The target is the sporulation initiation factor Spo0A C-terminal domain-containing protein from Eubacteriales.

Target sequence: MSYECDYDTRIESIVANQLISIGVPPHLKGFIYLRDAIILMAHNHELFANATTRLYHVIAHHYAINASMVERSMRNAIRITFERSPSPVKAELFSTLLDPGRDRPTNAMFIATVAQQARYGL

Starting nanobody, numbered sequentially along the chain: QVQLVESGGGLVQPGGSLRLSCAASGFTSNILIMSWVRQAPGEGFEWVSSIFVDGYISDGDSAKGRFTTSRDDAKNTLYLQMSNLQPEDTGVYYCATPYYSSSHGIRRSWGQGTQVTVSS

Modelled complex:
């Protein structure tokens, strides 16, 4: 019998699948940090809504690295993702959110967009 | 077997004070964020306050000026000191935390809640 789903298991699975479908390479450190940030945002939306720096500090504390390394790793993962060929999920989620002339979202925009999808996909 | 257990709720008169506790056990890594969340009868959840592993505290509107959040790392216990309580503060108060499980996935644990009732 399959394991009984609860909120935390569903959100983790939804986020991981969304990142893969968007095209974020799973071998990058930024994948792990984005996944964690999105789950943290989804659990604590009001706390993190305008506090992306707090996400970096929480993740950095857990992995025993500095917050700037977390930020850069996320930014690099997003850059690589948006330099690659289009994916239908990437287009669906981000095509109307980017300002004219921008080729990728910021860390904050990416995290908030995917966290909102993960919350509503429950 | 991660566990959060709230206590310290009860019936108080308007203007009164209560101190809530949340005892945490079964966590294998540092608790990164601990939060107080409340639910009034028939309402959705309202975030009250959070304290981070580095000691930073973030308060929601309902907590500013009246409630003080603290933690005792030696006891893995979160506190909410509430003062000047009013009937609109009535509800079930939960502590909640995201945590890294032993498999490095992020989970969320909730306590059972403790009832706070403010009435004359």

Nothing here was measured in a lab: the structures are predicted, and each effect is judged by how the prediction rates the interface.

The first round pairs I33L in the nanobody's CDR1 with R108S in CDR3, and it scores far below the starting design, which remains the template. Ile33 rests against the target's Leu47, Phe48 and Val58, while Arg108 lies on His43 and makes a backbone hydrogen bond to Asp8. The variant has no reliable placement on the target, so either swap, or both, could be responsible.

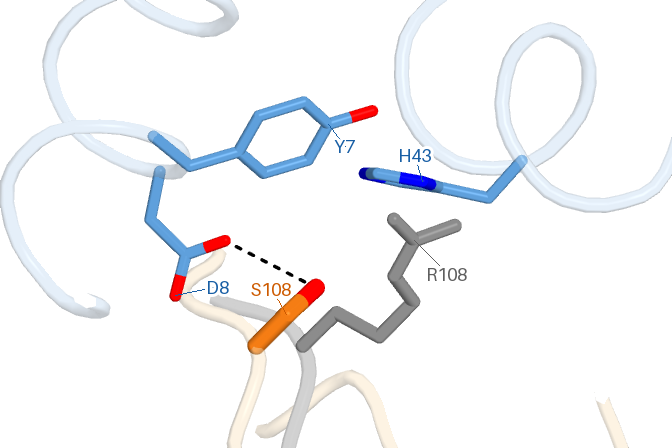
R108S beside the target's Tyr7, Asp8 and His43, with the old side chain in gray, the new one in orange and target residues in blue. Here and below, any dashes link polar atoms that lie close in one sampled model; a bond that most other predictions lack is treated as absent in the text.

Next comes Y100R in CDR3. The predicted effect is negative, and the swap is dropped. Tyr100 hydrogen-bonds to the target's Asp36 and leans on both that residue and His62. Arginine might seem a natural partner for an aspartate, but the model finds no convincing pose that would show what it does there.

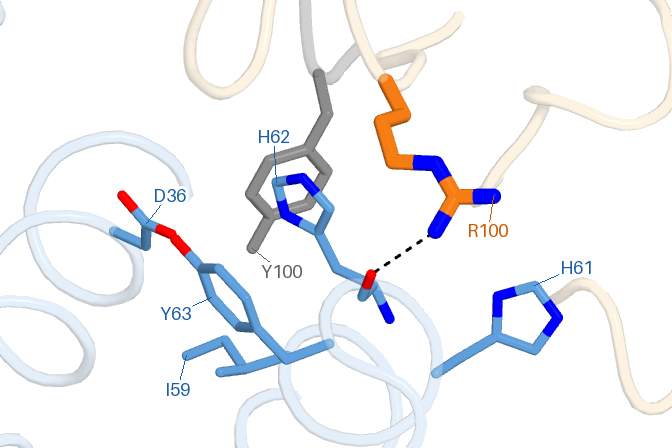
Y100R with the target's Asp36, His62 and Tyr63.

With S50K in CDR2 and Y100W in CDR3, the design ranks about level with the template, which stays. Ser50 touches the target's Leu47, and lysine adds hydrogen bonds to Asn44 and the His43 backbone. Tryptophan keeps the bond to Asp36 and sits against Val58 and His62. The nanobody also shifts, losing contacts such as that between its Val53 and the target's His61, so gains and losses may cancel.

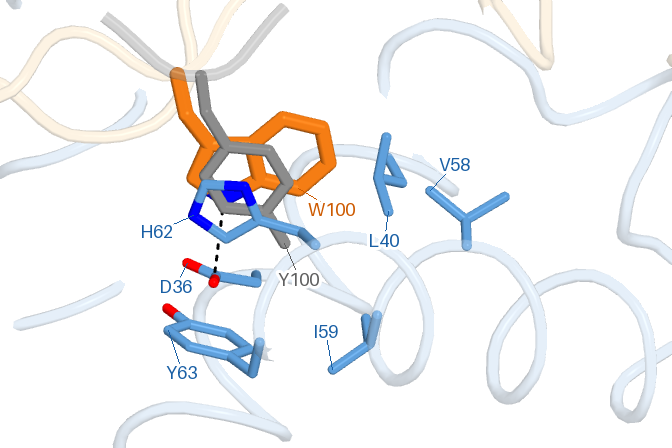
Y100W among the target's Asp36, Val58 and His62.

Two CDR2 swaps, F52L and Y56D, are together predicted to be tolerated, though they are not kept. Leucine holds on to the target's Leu47, Arg54 and Val58 but lacks phenylalanine's contact with Phe48. At position 56, a ring lying against Arg54 gives way to a salt bridge with it. The charge pairing could be making up for the lost packing.

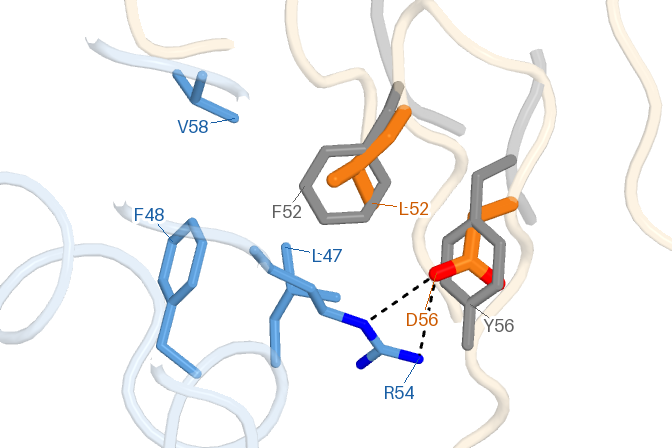
F52L and Y56D around the target's Leu47, Phe48, Arg54 and Val58.

The modelled interface improves with L32Y in CDR1, and this design becomes the template. Leu32 reaches only the target's Val58. Tyrosine keeps that contact, extends along the helix to His61 and His62, and hydrogen-bonds to His62. A ring with a polar tip probably suits this mix of hydrophobic and histidine side chains. Farther away, the nanobody's Arg107 picks up a salt bridge with the target's Glu4.

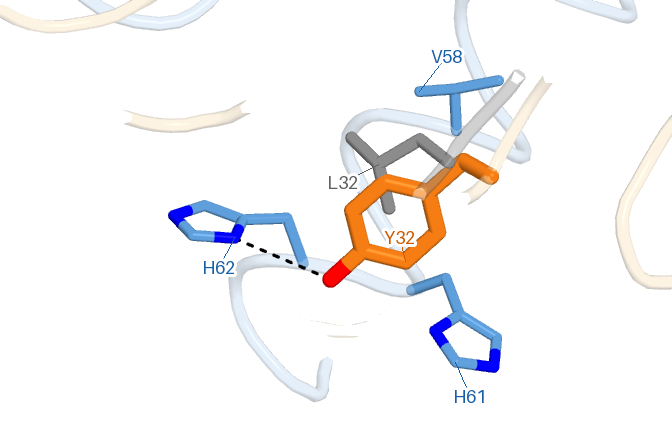
L32Y against the target's Val58, His61 and His62.

Y100R returns, now alongside I106F, also in CDR3. The pair ranks far worse and is discarded. In the template, Tyr100 contacts the target's Asp36, His62 and Tyr63, and Ile106 covers Asp36, Ile39 and Leu40. With both replaced, the pose is too uncertain to interpret. Y100R has already fared poorly alone, but this round cannot separate the two swaps.

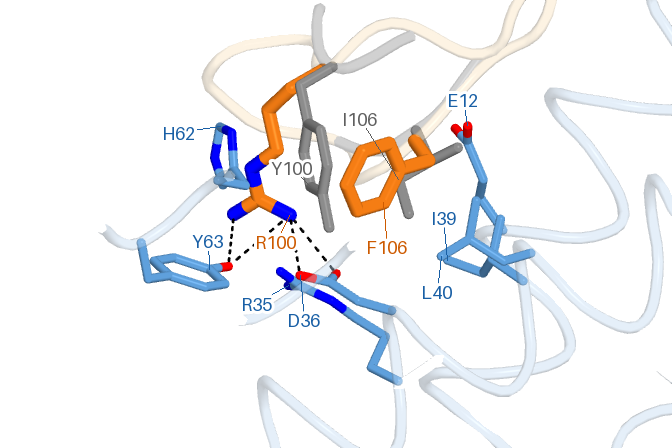
I106F and Y100R near the target's Asp36, Ile39, Leu40, His62 and Tyr63.

The following round combines Y100R with a different CDR3 swap, P98D. It scores above the template, and both swaps are carried forward. Pro98 simply rests on the target's Leu40, whereas aspartate keeps that contact and hydrogen-bonds to His43 and Asn44. Arg100 now forms a salt bridge with Asp36 and hydrogen bonds to His62 and Tyr63, despite the like charge of the target's Arg35 nearby.

Asp98 may hold the loop where the arginine can be useful, although P98D is never tested alone. The nanobody's Arg107 also trades the target's Glu4 for Asp8.

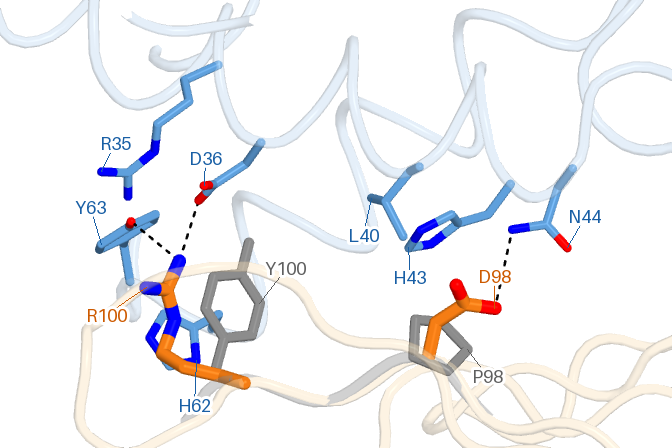
Y100R and P98D with the target's Arg35, Asp36, Leu40, His43, Asn44, His62 and Tyr63.

R107E reverses a charge in CDR3. The predicted effect is neutral, and the template is unchanged. Arg107 has salt bridges with the target's Asp8 and Glu12, and glutamate loses both while placing a negative charge beside Asp8. The nanobody's His104 gains a hydrogen bond to the target's Thr9, but the contacts hardly explain such a mild result. Those salt bridges may matter less than they appear to.

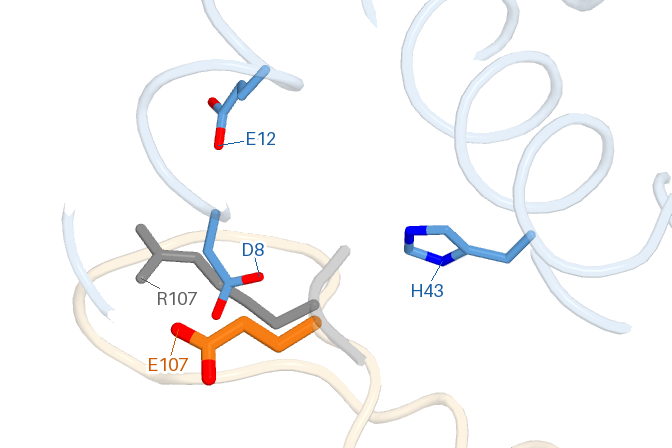
R107E near the target's Asp8 and Glu12.

Tried alone on this template, I106F is predicted to be advantageous and is adopted. Like isoleucine, phenylalanine lies on the target's Asp36 and Leu40, but it exchanges Ile39 for Val58. The larger ring seems to span the gap between two helices. The same swap was part of a much poorer design before Asp98 arrived, which suggests that its value depends on the rest of the loop.

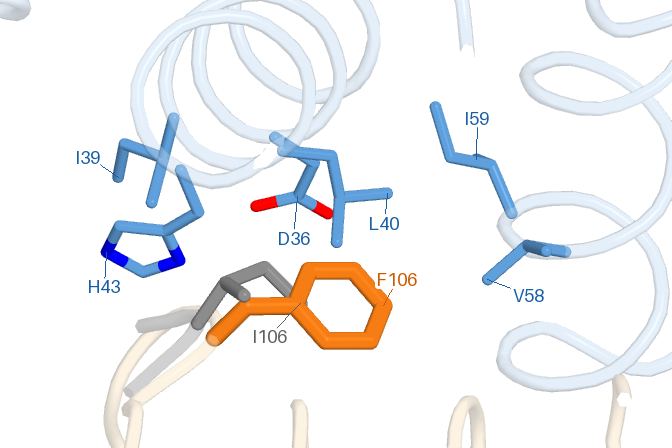
I106F among the target's Asp36, Ile39, Leu40 and Val58.

When F106I is combined with R107N, the modelled interface deteriorates, so the template stands. Isoleucine goes back to the target's Ile39 and no longer reaches Val58. Asparagine still touches Asp8 but cannot form a salt bridge. Since the previous round favored phenylalanine and position 107 has tolerated a charge reversal, losing the ring is the likelier cause.

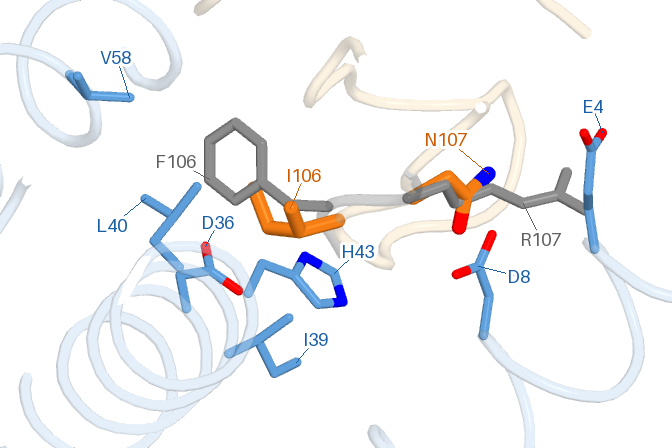
F106I and R107N with the target's Asp8, Asp36, Ile39, Leu40 and Val58.

S109A, further along CDR3, leaves the ranking essentially unchanged and is not kept. Serine only grazes the target's Glu4, and alanine makes no consistent contact, so there seems to be little at stake here.

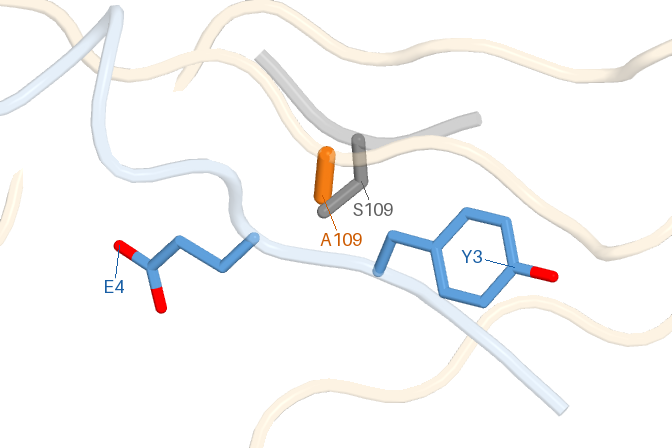
S109A near the target's Tyr3 and Glu4.

A design carrying Y32L in CDR1 and R100P in CDR3 ranks worse and is set aside. Leucine retreats to the target's Val58, giving up His61 and His62. Proline still touches His62 but has none of arginine's polar links to Asp36, His62 and Tyr63. Both swaps remove hydrogen bonds to the same histidine, and both may contribute to the decline.

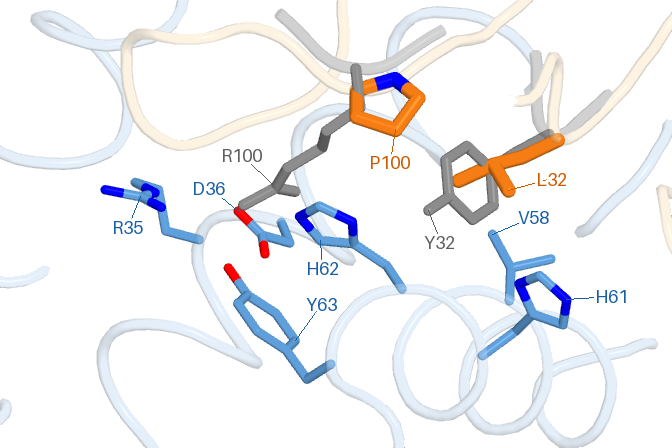
Y32L and R100P with the target's Asp36, Val58, His61, His62 and Tyr63.

D54E in CDR2 scores on a par with the template, which is retained. Either acid forms a salt bridge with the target's Arg54, suggesting that an extra carbon in the side chain matters little.

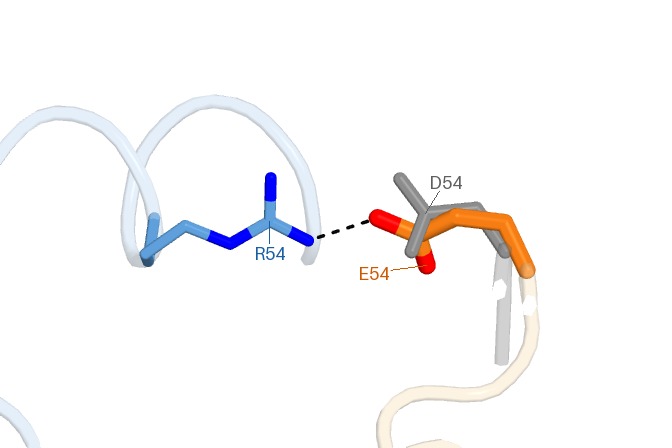
D54E facing the target's Arg54.

S50R, also in CDR2, is predicted to be very damaging and goes no further. Arginine touches the target's Leu47 just as serine does, but the nanobody moves. Its Tyr32 leaves His61, its Ile33 leaves Leu47, and the framework residue Trp47 loses a backbone hydrogen bond to Glu46. New CDR3 contacts with the target's Tyr7 and Glu12 apparently do not compensate. Size alone is an incomplete explanation, because lysine was tolerated here alongside Y100W in an earlier design.

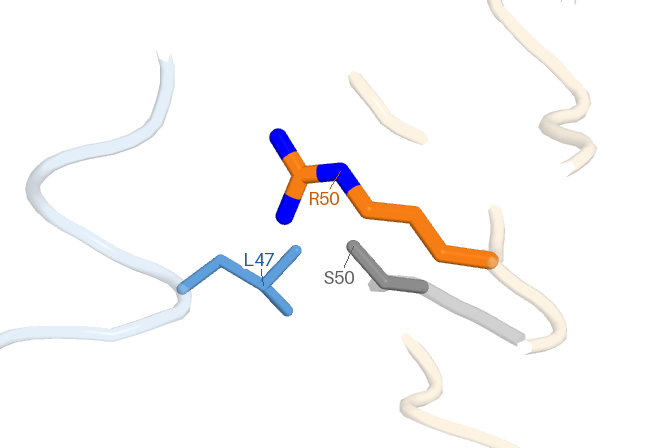
S50R beside the target's Leu47.

With F106L in CDR3, the predicted effect is negative, and phenylalanine stays. Leucine covers the target's Asp36, Ile39 and Leu40 and makes a backbone hydrogen bond to Glu12, but it misses Val58, just as isoleucine does. The nanobody's Tyr32 and Arg107 also lose their contacts with His61 and Asp8, respectively. Being hydrophobic does not seem to be enough at this position without the reach of the ring.

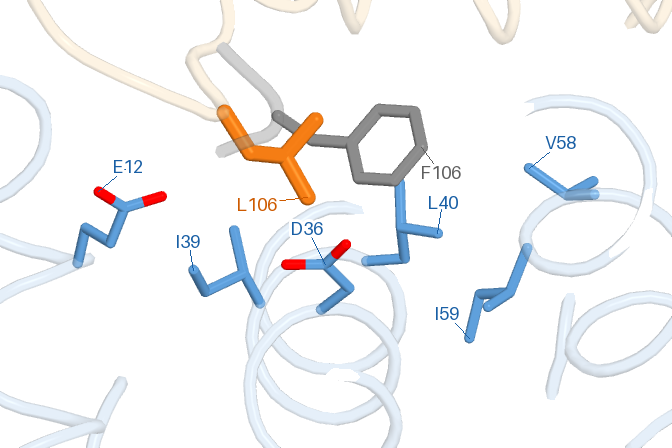
F106L among the target's Glu12, Asp36, Ile39, Leu40 and Val58.

S50T adds a single methyl group in CDR2. It scores below the template and is dropped. Threonine keeps the contact with the target's Leu47, yet the pose shifts: the framework meets the target's Tyr3, while Ile33 comes away from Leu47 and Phe48, and Tyr32 from His61. All three replacements for Ser50 come with a changed pose, so this position may help set how the nanobody sits.

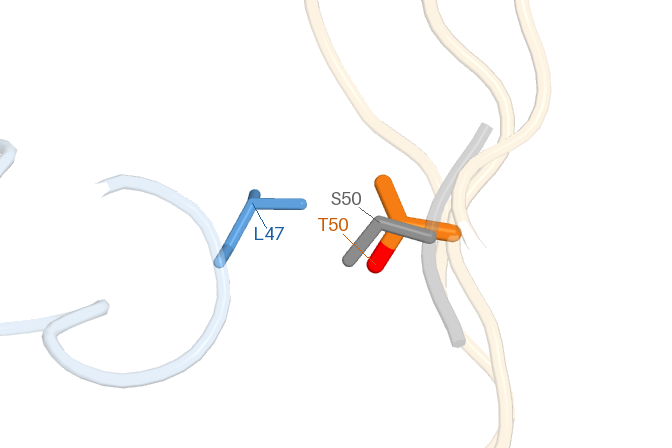
S50T beside the target's Leu47.

V53I in CDR2 is predicted to be tolerated, with no gain that would change the template. Both side chains rest on the target's His61, and the added carbon finds no new partner.

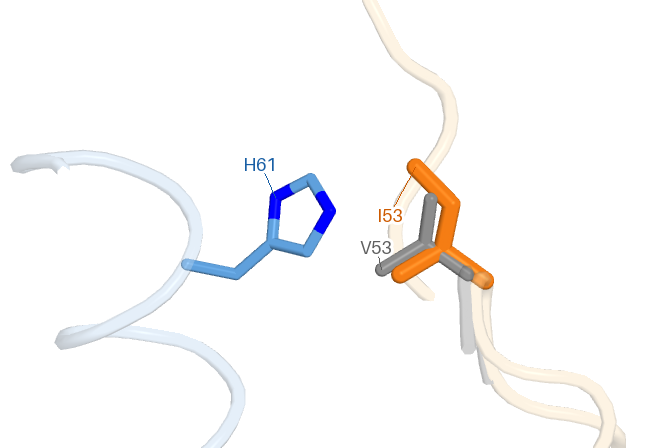
V53I against the target's His61.

Introducing two tyrosines, I33Y in CDR1 and F52Y in CDR2, gives a design that ranks far worse and is not kept. Tyr52 contacts the same target residues as phenylalanine. Tyr33 keeps Leu47 and hydrogen-bonds to Asn44, but loses Phe48 and Val58. The nanobody shifts, and its Asp98 lets go of the target's Leu40 and His43. A bulky, polar-tipped ring at position 33 may fit this hydrophobic patch poorly, though neither swap is tested alone.

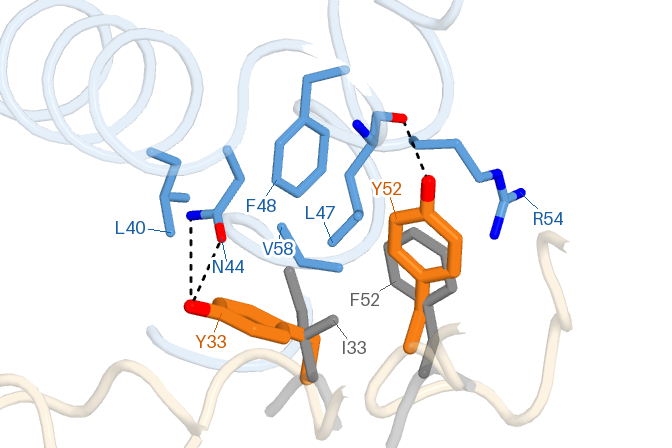
I33Y and F52Y around the target's Asn44, Leu47, Phe48, Arg54 and Val58.

The best design overall carries L32Y, P98D, Y100R and I106F. It ranks far better than the starting nanobody, and its interface is predicted with confidence.

Final sequence: QVQLVESGGGLVQPGGSLRLSCAASGFTSNIYIMSWVRQAPGEGFEWVSSIFVDGYISDGDSAKGRFTTSRDDAKNTLYLQMSNLQPEDTGVYYCATDYRSSSHGFRRSWGQGTQVTVSS

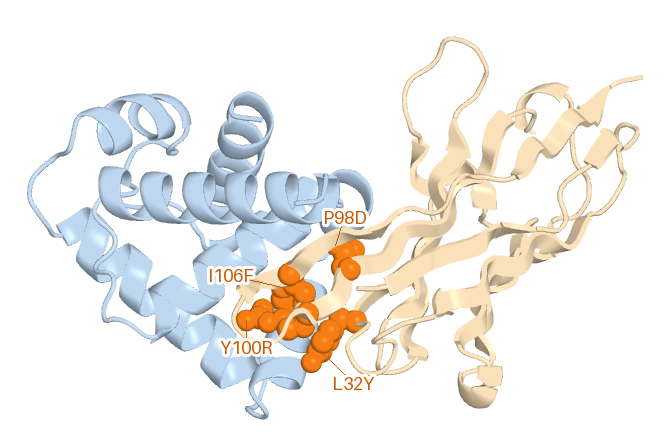
The whole final complex, with the target in pale blue, the nanobody in pale orange and the side chains that differ from the start as orange spheres.

Against this target, the predictions favor hydrophobic packing bordered by well-placed polar groups. The nanobody's Ile33 and Phe52 cover the target's Leu47, Phe48 and Val58, with Trp47 and a small serine at position 50 also on Leu47. Position 32 does better with a tyrosine that reaches His61 and His62, and position 106 with a phenylalanine that spans Leu40 and Val58. Asp98 and Arg100 are favored as a pair, the first bonding to the target's His43 and Asn44 and the second to Asp36, His62 and Tyr63. Either acid serves at position 54, opposite the target's Arg54, and positions 53, 107 and 109 allow some variation.

The predictions argue against Arg100 without Asp98, threonine or arginine at position 50, and leucine or isoleucine in place of Phe106. Ile33 is best left alone, along with Arg108 at the target's His43 and Asn44, although the evidence for both comes only from paired swaps.